# Editing a nanobody against chorismate mutase

The target is chorismate mutase from Paracoccus subflavus.

Target sequence: MNTLRAHIDALDEQVIGLLAQRHALIARAAQIKKQIGLPARIDDRVEEVVANAGRHAALRGLDRTLIENIWRQLVEAAIAQEDRYLNGDRP

Starting nanobody, numbered sequentially along the chain: DVQLVESGGGLVQPGGSLRLSCAASGDISRALFLGWYRQAPGKQRELVATIDDDGFIYYADSVKGRFTISRDNAKNTVYLQMNSLRPEDTAVYYCNAFFLINIFKNVSYWGQGTLVTVSS

Every structure and binding outcome here was predicted by computer rather than measured.

## Round 1: D54F and Y58G

In the binder's CDR2, D54 formed a salt bridge with target R45, and Y58 lay against target L38, P39 and I42. With D54F and Y58G put in, predicted affinity fell sharply. The variant could not be placed reliably on the target. Losing either the charge pair or the ring over that hydrophobic loop could have been responsible.

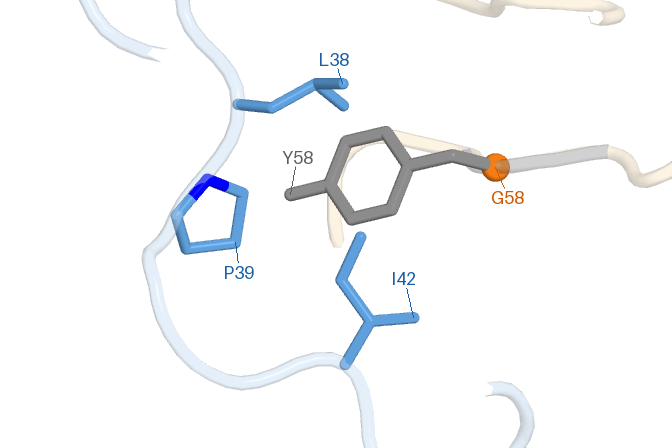
Y58G overlaid on the earlier pose, with the old side chain gray, the new residue orange and target L38, P39 and I42 blue. Here and below, any dashes link polar atoms that lie close in one sampled model; the text counts only contacts that most of the models share.

## Round 2: F33Y and T50R

F33 in CDR1 sat against target I32, I36 and L38, while T50 in CDR2 grazed I36 and L38. Relative to the baseline, still the starting design, F33Y with T50R was predicted to bind far worse. No dependable pose emerged. A long, charged arginine seemed a poor match for this greasy patch, though the new hydroxyl was also a suspect.

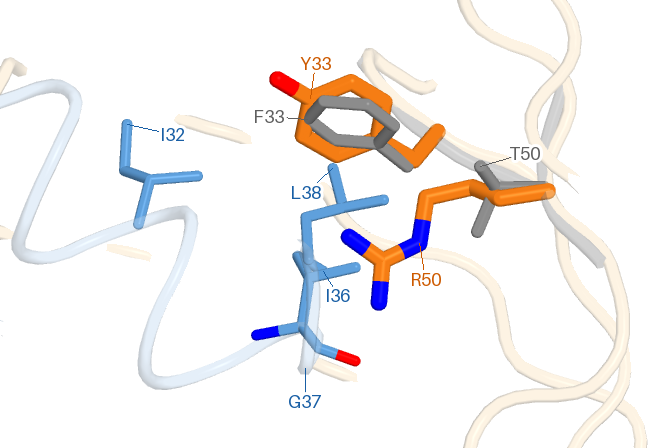
F33Y and T50R overlaid on the earlier pose, beside target I32, I36, G37 and L38.

## Round 3: F56W and K105R

F56 in CDR2 rested on target I42, D44 and R45, and K105 in CDR3 brushed target R28. The F56W/K105R variant roughly matched the baseline in predicted affinity and was not kept. W56 reached L38, I42 and R45 and hydrogen-bonded to D44, while R105 stayed peripheral. The binder lost its L32 contact with target I32, D54's salt bridge and Y58's contact with target I42, which may have cancelled any gain.

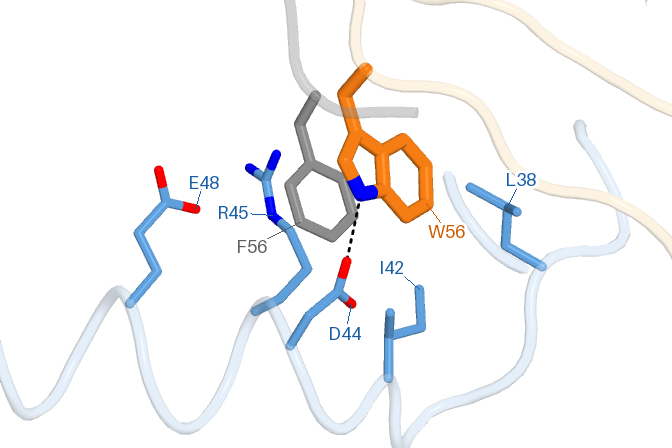
F56W with target L38, I42, D44, R45 and E48.

## Round 4: Y58F and F104L

Y58 covered target L38, P39 and I42, whereas F104 in CDR3 only skimmed target R28. For Y58F with F104L, predicted binding was steady, so the baseline stood. F58 held L38 and P39 but let go of I42, and L104 remained marginal. The tyrosine hydroxyl appeared dispensable with the ring still present.

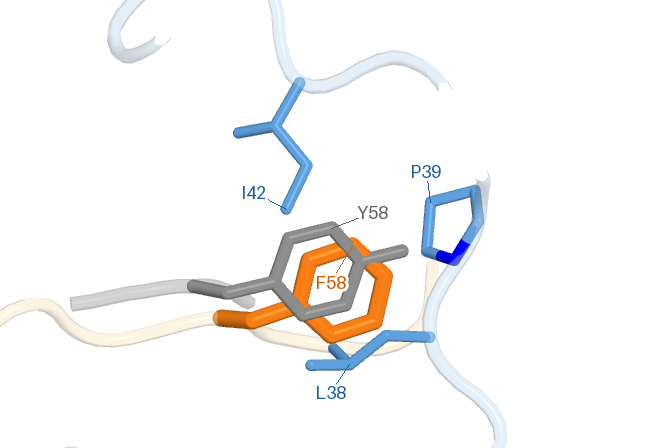
Y58F with target L38, P39 and I42.

## Round 5: T50M, Y58I and I103W

T50 lay at the edge of target I36 and L38, and Y58 on the L38, P39 and I42 patch. I103 in CDR3 touched target L25 and made a backbone hydrogen bond to R28. When T50M, Y58I and I103W went in, predicted affinity dropped steeply. The complex had no trustworthy arrangement. All three new residues were hydrophobic, so crowding or lost shape fit was a plausible cause.

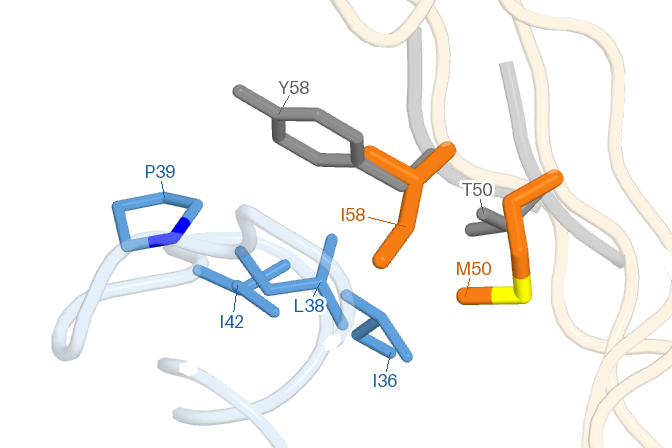
Y58I and T50M with target I36, L38, P39 and I42.

## Round 6: F98V and K105Q

F98 in CDR3 pressed against the target helix at I32, Q35 and I36, and K105 had slight contact with target R28. Compared with the baseline, F98V with K105Q was expected to bind worse. V98 only just reached I36, while Q105 grazed R28 as before. The likelier cause was that valine was too short to replace the ring.

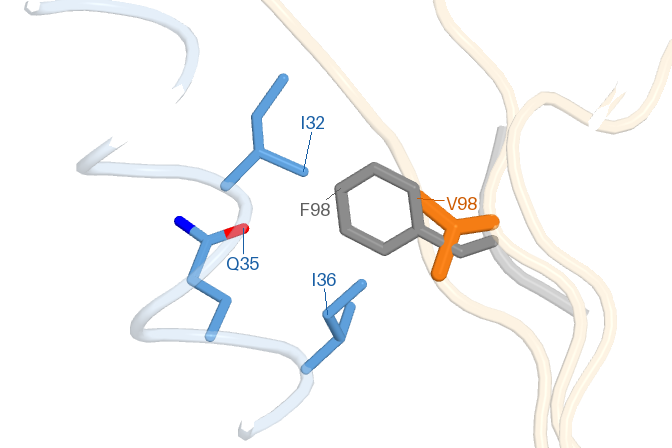
F98V with target I32, Q35 and I36.

## Round 7: R30S and D54G

R30 in CDR1 had no lasting contact with the target, and D54 paired with target R45. The R30S/D54G variant came out level with the baseline in predicted affinity and was set aside. Neither new residue engaged the target. The salt bridge apparently contributed little, which pointed toward Y58G in round 1, although phenylalanine at 54 could have done its own harm.

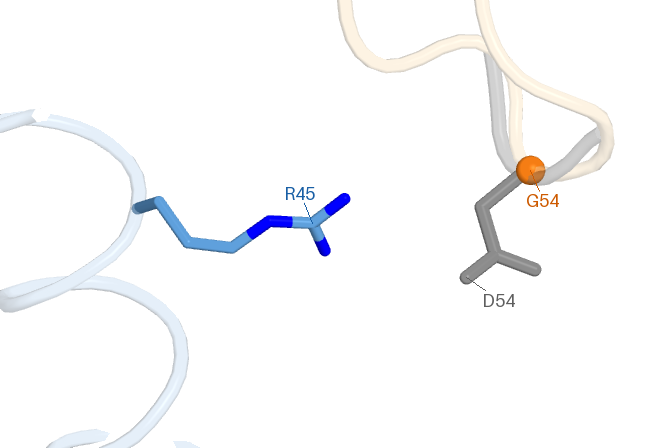
D54G with target R45.

## Round 8: F33Y and D54T

F33 contacted target I32, I36 and L38, and D54 still had its salt bridge to target R45. For F33Y with D54T, predicted binding was higher, and this became the baseline. Y33 kept I36 and L38, T54 only brushed R45, and binder N106 lost a hydrogen bond to target R28. These contacts did not explain the gain. Tyrosine was evidently acceptable at 33, however, implicating T50R in round 2.

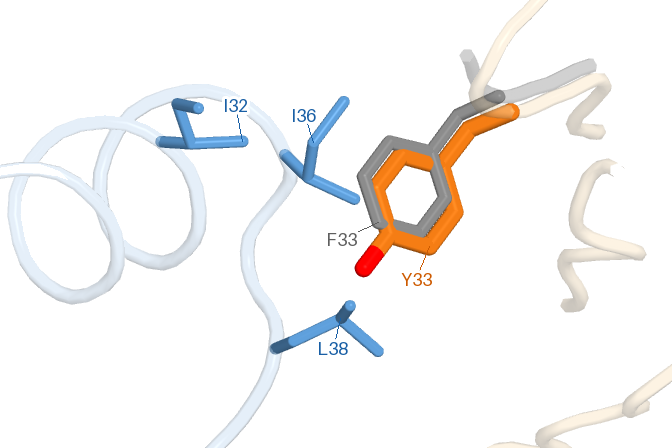
F33Y with target I32, I36 and L38.

## Round 9: T50R and Y58A

T50 lightly touched target I36 and L38, next to Y58 on target L38, P39 and I42. Putting T50R and Y58A into the new baseline sent predicted affinity far down. No convincing pose was found. Either placing a bulky charge beside hydrophobic residues or removing their aromatic cover might have been enough.

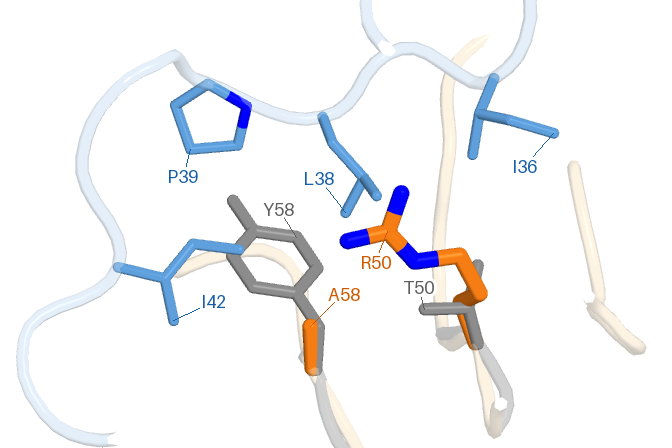
T50R and Y58A overlaid on the earlier pose, beside target I36, L38, P39 and I42.

## Round 10: I103E and F104E

In this baseline, both I103 and F104 hydrogen-bonded to target R28 through the backbone. Against it, I103E with F104E was predicted to bind about the same, and was not adopted. E103 kept its backbone bond, while E104 barely reached R28. Neither formed a salt bridge, suggesting that acidic residues near this arginine were not enough without suitable geometry.

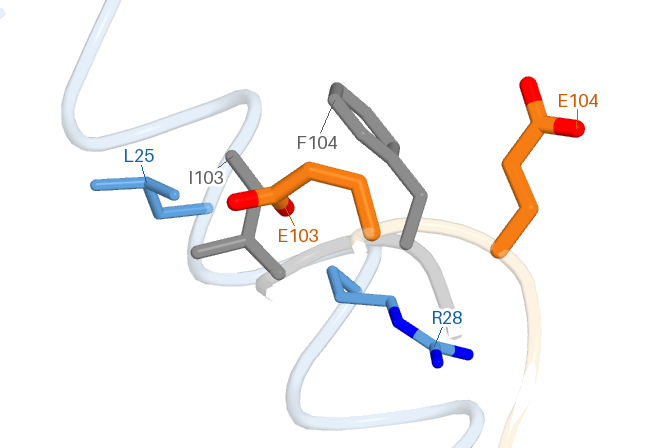
I103E and F104E with target L25 and R28.

## Round 11: T54G and F104D

T54 grazed target R45, and F104 had its backbone bond to target R28. The T54G/F104D variant was on a par with the baseline in computed affinity, so neither edit was retained. G54 left the interface and D104 only skimmed R28. Meanwhile, binder I103 regained target L25 and N106 regained its bond to R28, perhaps offsetting those losses.

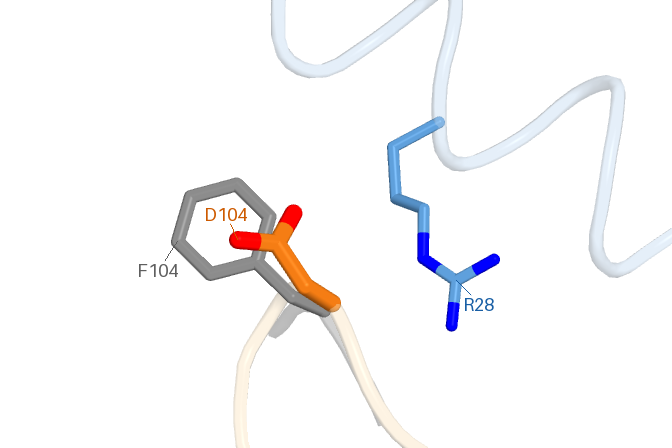
F104D with target R28.

## Round 12: Y33R, Y58L and F104G

Y33 sat on target I36 and L38, Y58 on target L38, P39 and I42, and F104 bonded to target R28. For Y33R, Y58L and F104G together, predicted binding was much lower. The binder had no reliable position. Position 104 had tolerated several replacements, so removing both rings around L38 seemed the main problem, though glycine might also have loosened CDR3.

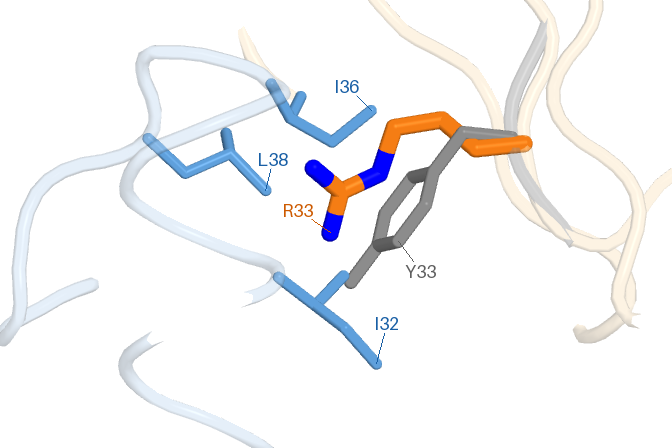
Y33R overlaid on the earlier pose, beside target I32, I36 and L38.

## Round 13: F56A and K105R

F56 leaned on target I42, D44 and R45, with K105 on the fringe of target R28. With F56A and K105R introduced, predicted affinity held, and the baseline stayed. A56 just touched D44, R105 remained marginal, and binder Y58 lost target I42. Since both tryptophan and alanine had been tolerated, side-chain size at 56 seemed to matter little.

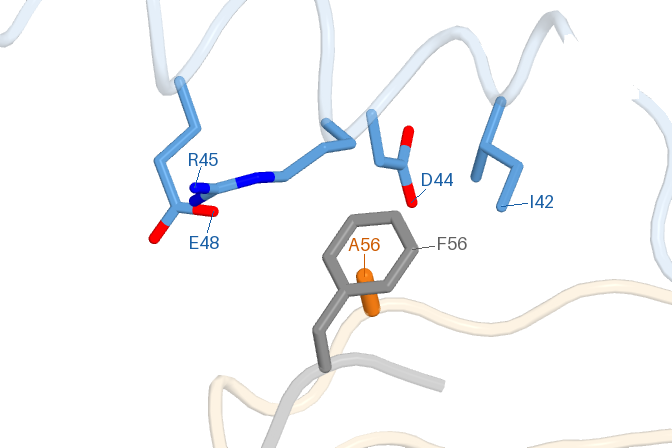
F56A with target I42, D44, R45 and E48.

## Round 14: Y33N and T50I

Y33 and, more lightly, T50 both touched target I36 and L38. Relative to the baseline, Y33N with T50I was expected to bind much more weakly. The prediction gave no credible pose. Small, polar asparagine probably covered these residues poorly, and the extra bulk of isoleucine may have been unwelcome too.

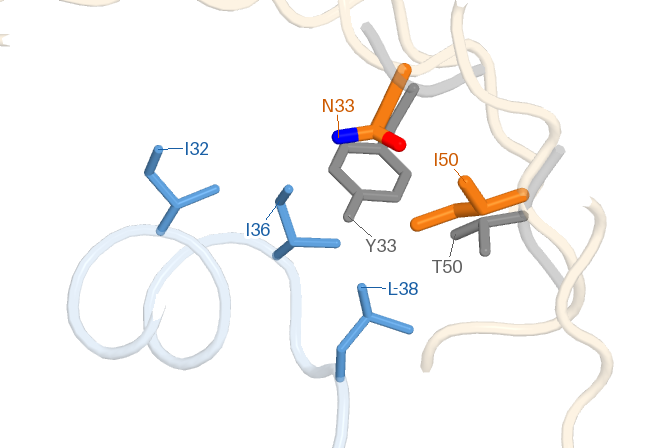
Y33N and T50I with target I32, I36 and L38.

## Round 15: L32Y and F56A

Binder L32 in CDR1 no longer had a consistent target contact, while F56 lay on target I42, D44 and R45. The L32Y/F56A variant rose above the baseline in predicted affinity and replaced it.

Y32 settled against target I32, and A56 against D44 and R45. Binder T54 gained a hydrogen bond to target E48, and I57 a backbone bond to D44, although Y58 lost I42. F56A had been part of a neutral pair in round 13, which suggested a role for Y32's longer reach. Alanine may also have let CDR2 approach more closely.

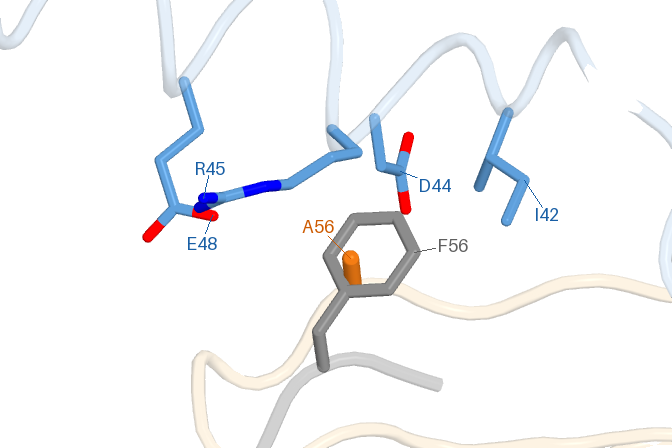
F56A with target I42, D44, R45 and E48.

## Round 16: Y58W and F104D

Y58 now touched only target L38 and P39, and F104 retained its backbone bond to target R28. For Y58W with F104D, predicted binding was higher, and both edits were carried forward.

W58 spanned L38, P39 and I42, while D104 merely grazed R28. In the framework, L47 picked up a side-chain contact with target I36 as Y37 lost one. The broader ring was the likelier contributor, given the neutral result with F104D in round 11.

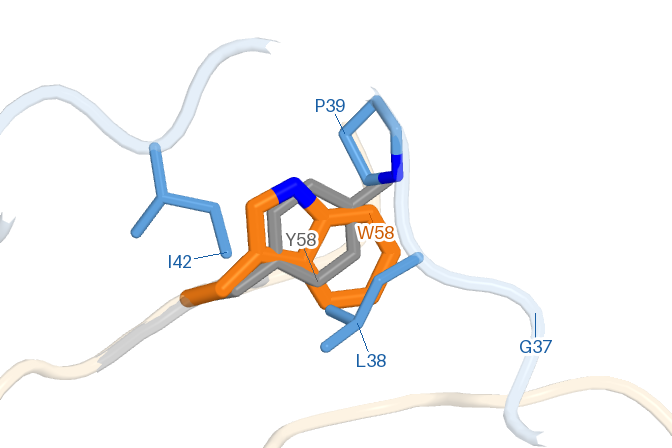
Y58W with target G37, L38, P39 and I42.

## Round 17: R30D, D52S and N106E

R30 was clear of the target, D52 in CDR2 by now only brushed target R45, and N106 in CDR3 hydrogen-bonded to target Q35. When R30D, D52S and N106E were added, predicted affinity rose, giving a new baseline.

D30 and S52 made no lasting contacts, and binder T54 lost some packing against target E48. E106 kept the Q35 bond, nestled against that residue and formed a salt bridge with target R28. That offered a plausible explanation, although N106E was not tested alone.

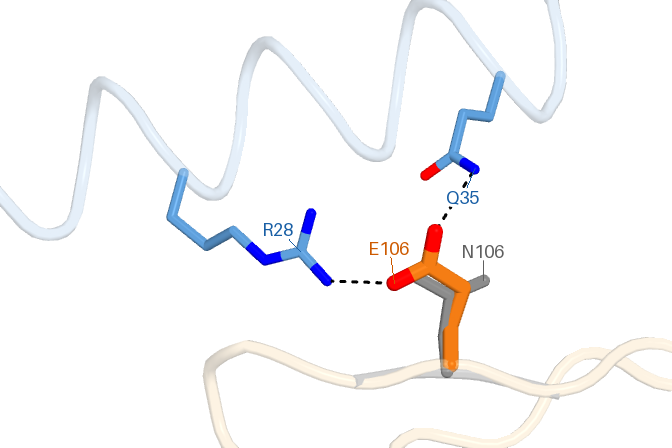
N106E with target R28 and Q35.

## Round 18: W58L and E106T

W58 covered target L38, P39 and I42, and E106 engaged target R28 and Q35. Compared with the baseline, W58L with E106T was predicted to bind far worse.

L58 touched the same three residues, but binder L47 lost target I36, G37 and L38. T106 kept only the hydrogen bond to Q35, and F98 gained contact with Q35. The missing salt bridge and a looser fit around the target loop could both have contributed.

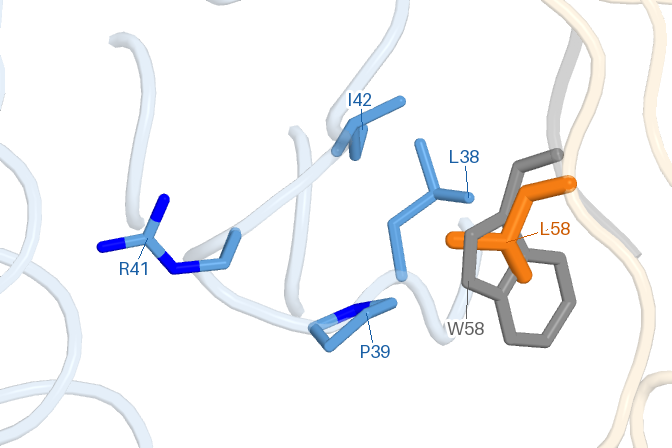
W58L with target L38, P39, R41 and I42.

## Round 19: Y33M and E106D

Y33 contacted target I32, I36 and L38, while E106 bridged to target R28 and both bonded to and rested against Q35. The Y33M/E106D variant fell far below the baseline in predicted affinity.

M33 kept I36 and L38 but lost I32. D106 preserved both polar interactions but no longer lay against Q35. These modest changes did not fully explain so large a drop, though flexible methionine may have been a poor substitute for a rigid ring.

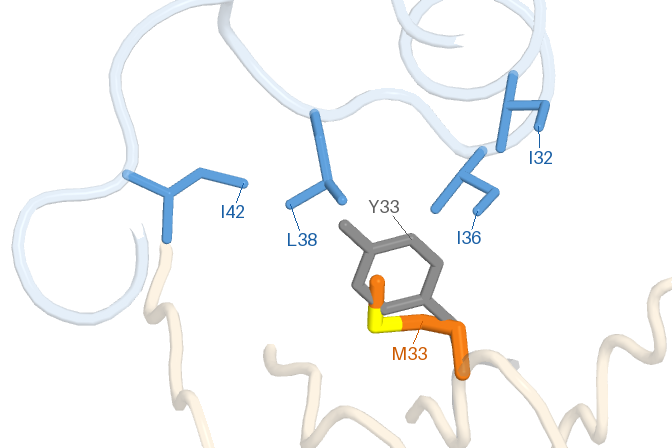
Y33M with target I32, I36, L38 and I42.

## What this target wants from a binder

The best design came from round 17 and was predicted to bind far better than the start, with a confidently modelled interface. It carried R30D, L32Y, F33Y, D52S, D54T, F56A, Y58W, F104D and N106E.

Final sequence: DVQLVESGGGLVQPGGSLRLSCAASGDISDAYYLGWYRQAPGKQRELVATISDTGAIWYADSVKGRFTISRDNAKNTVYLQMNSLRPEDTAVYYCNAFFLINIDKEVSYWGQGTLVTVSS

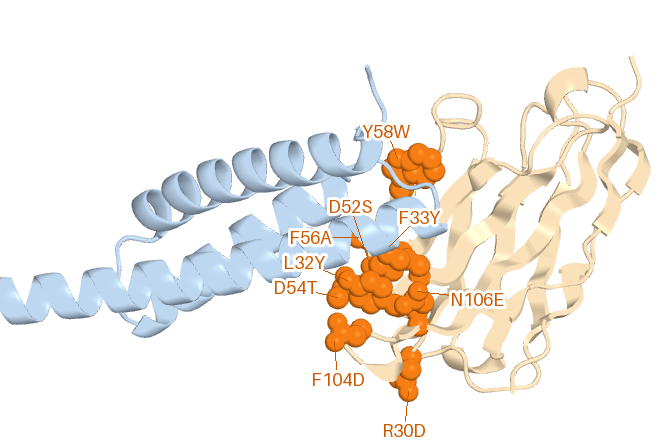
The final complex, with the target pale blue, the binder pale orange and side chains that differ from the start as orange spheres.

The predictions favored aromatic cover for the target's hydrophobic patch of I32, I36, L38, P39 and I42. On the binder, that meant tyrosine at 32 and 33, tryptophan at 58 and phenylalanine at 98. Binder L47 and L100 added hydrophobic contact, and Y37 hydrogen-bonded to the backbone of target I36.

At the edges, they favored glutamate at binder 106 to meet target R28 and Q35, with I103 beside target L25. Small residues sufficed at binder 52, 54 and 56, where T54 and the I57 backbone bonded to target E48 and D44. The original salt bridges to target R45 appeared dispensable, and binder positions 30, 104 and 105 accepted varied side chains.

The predictions argued against giving up the rings at binder 33, 58 or 98, enlarging T50, or shortening E106. Every variant that did so fared worse, although each carried other edits, so these warnings rest on inference rather than on isolated tests.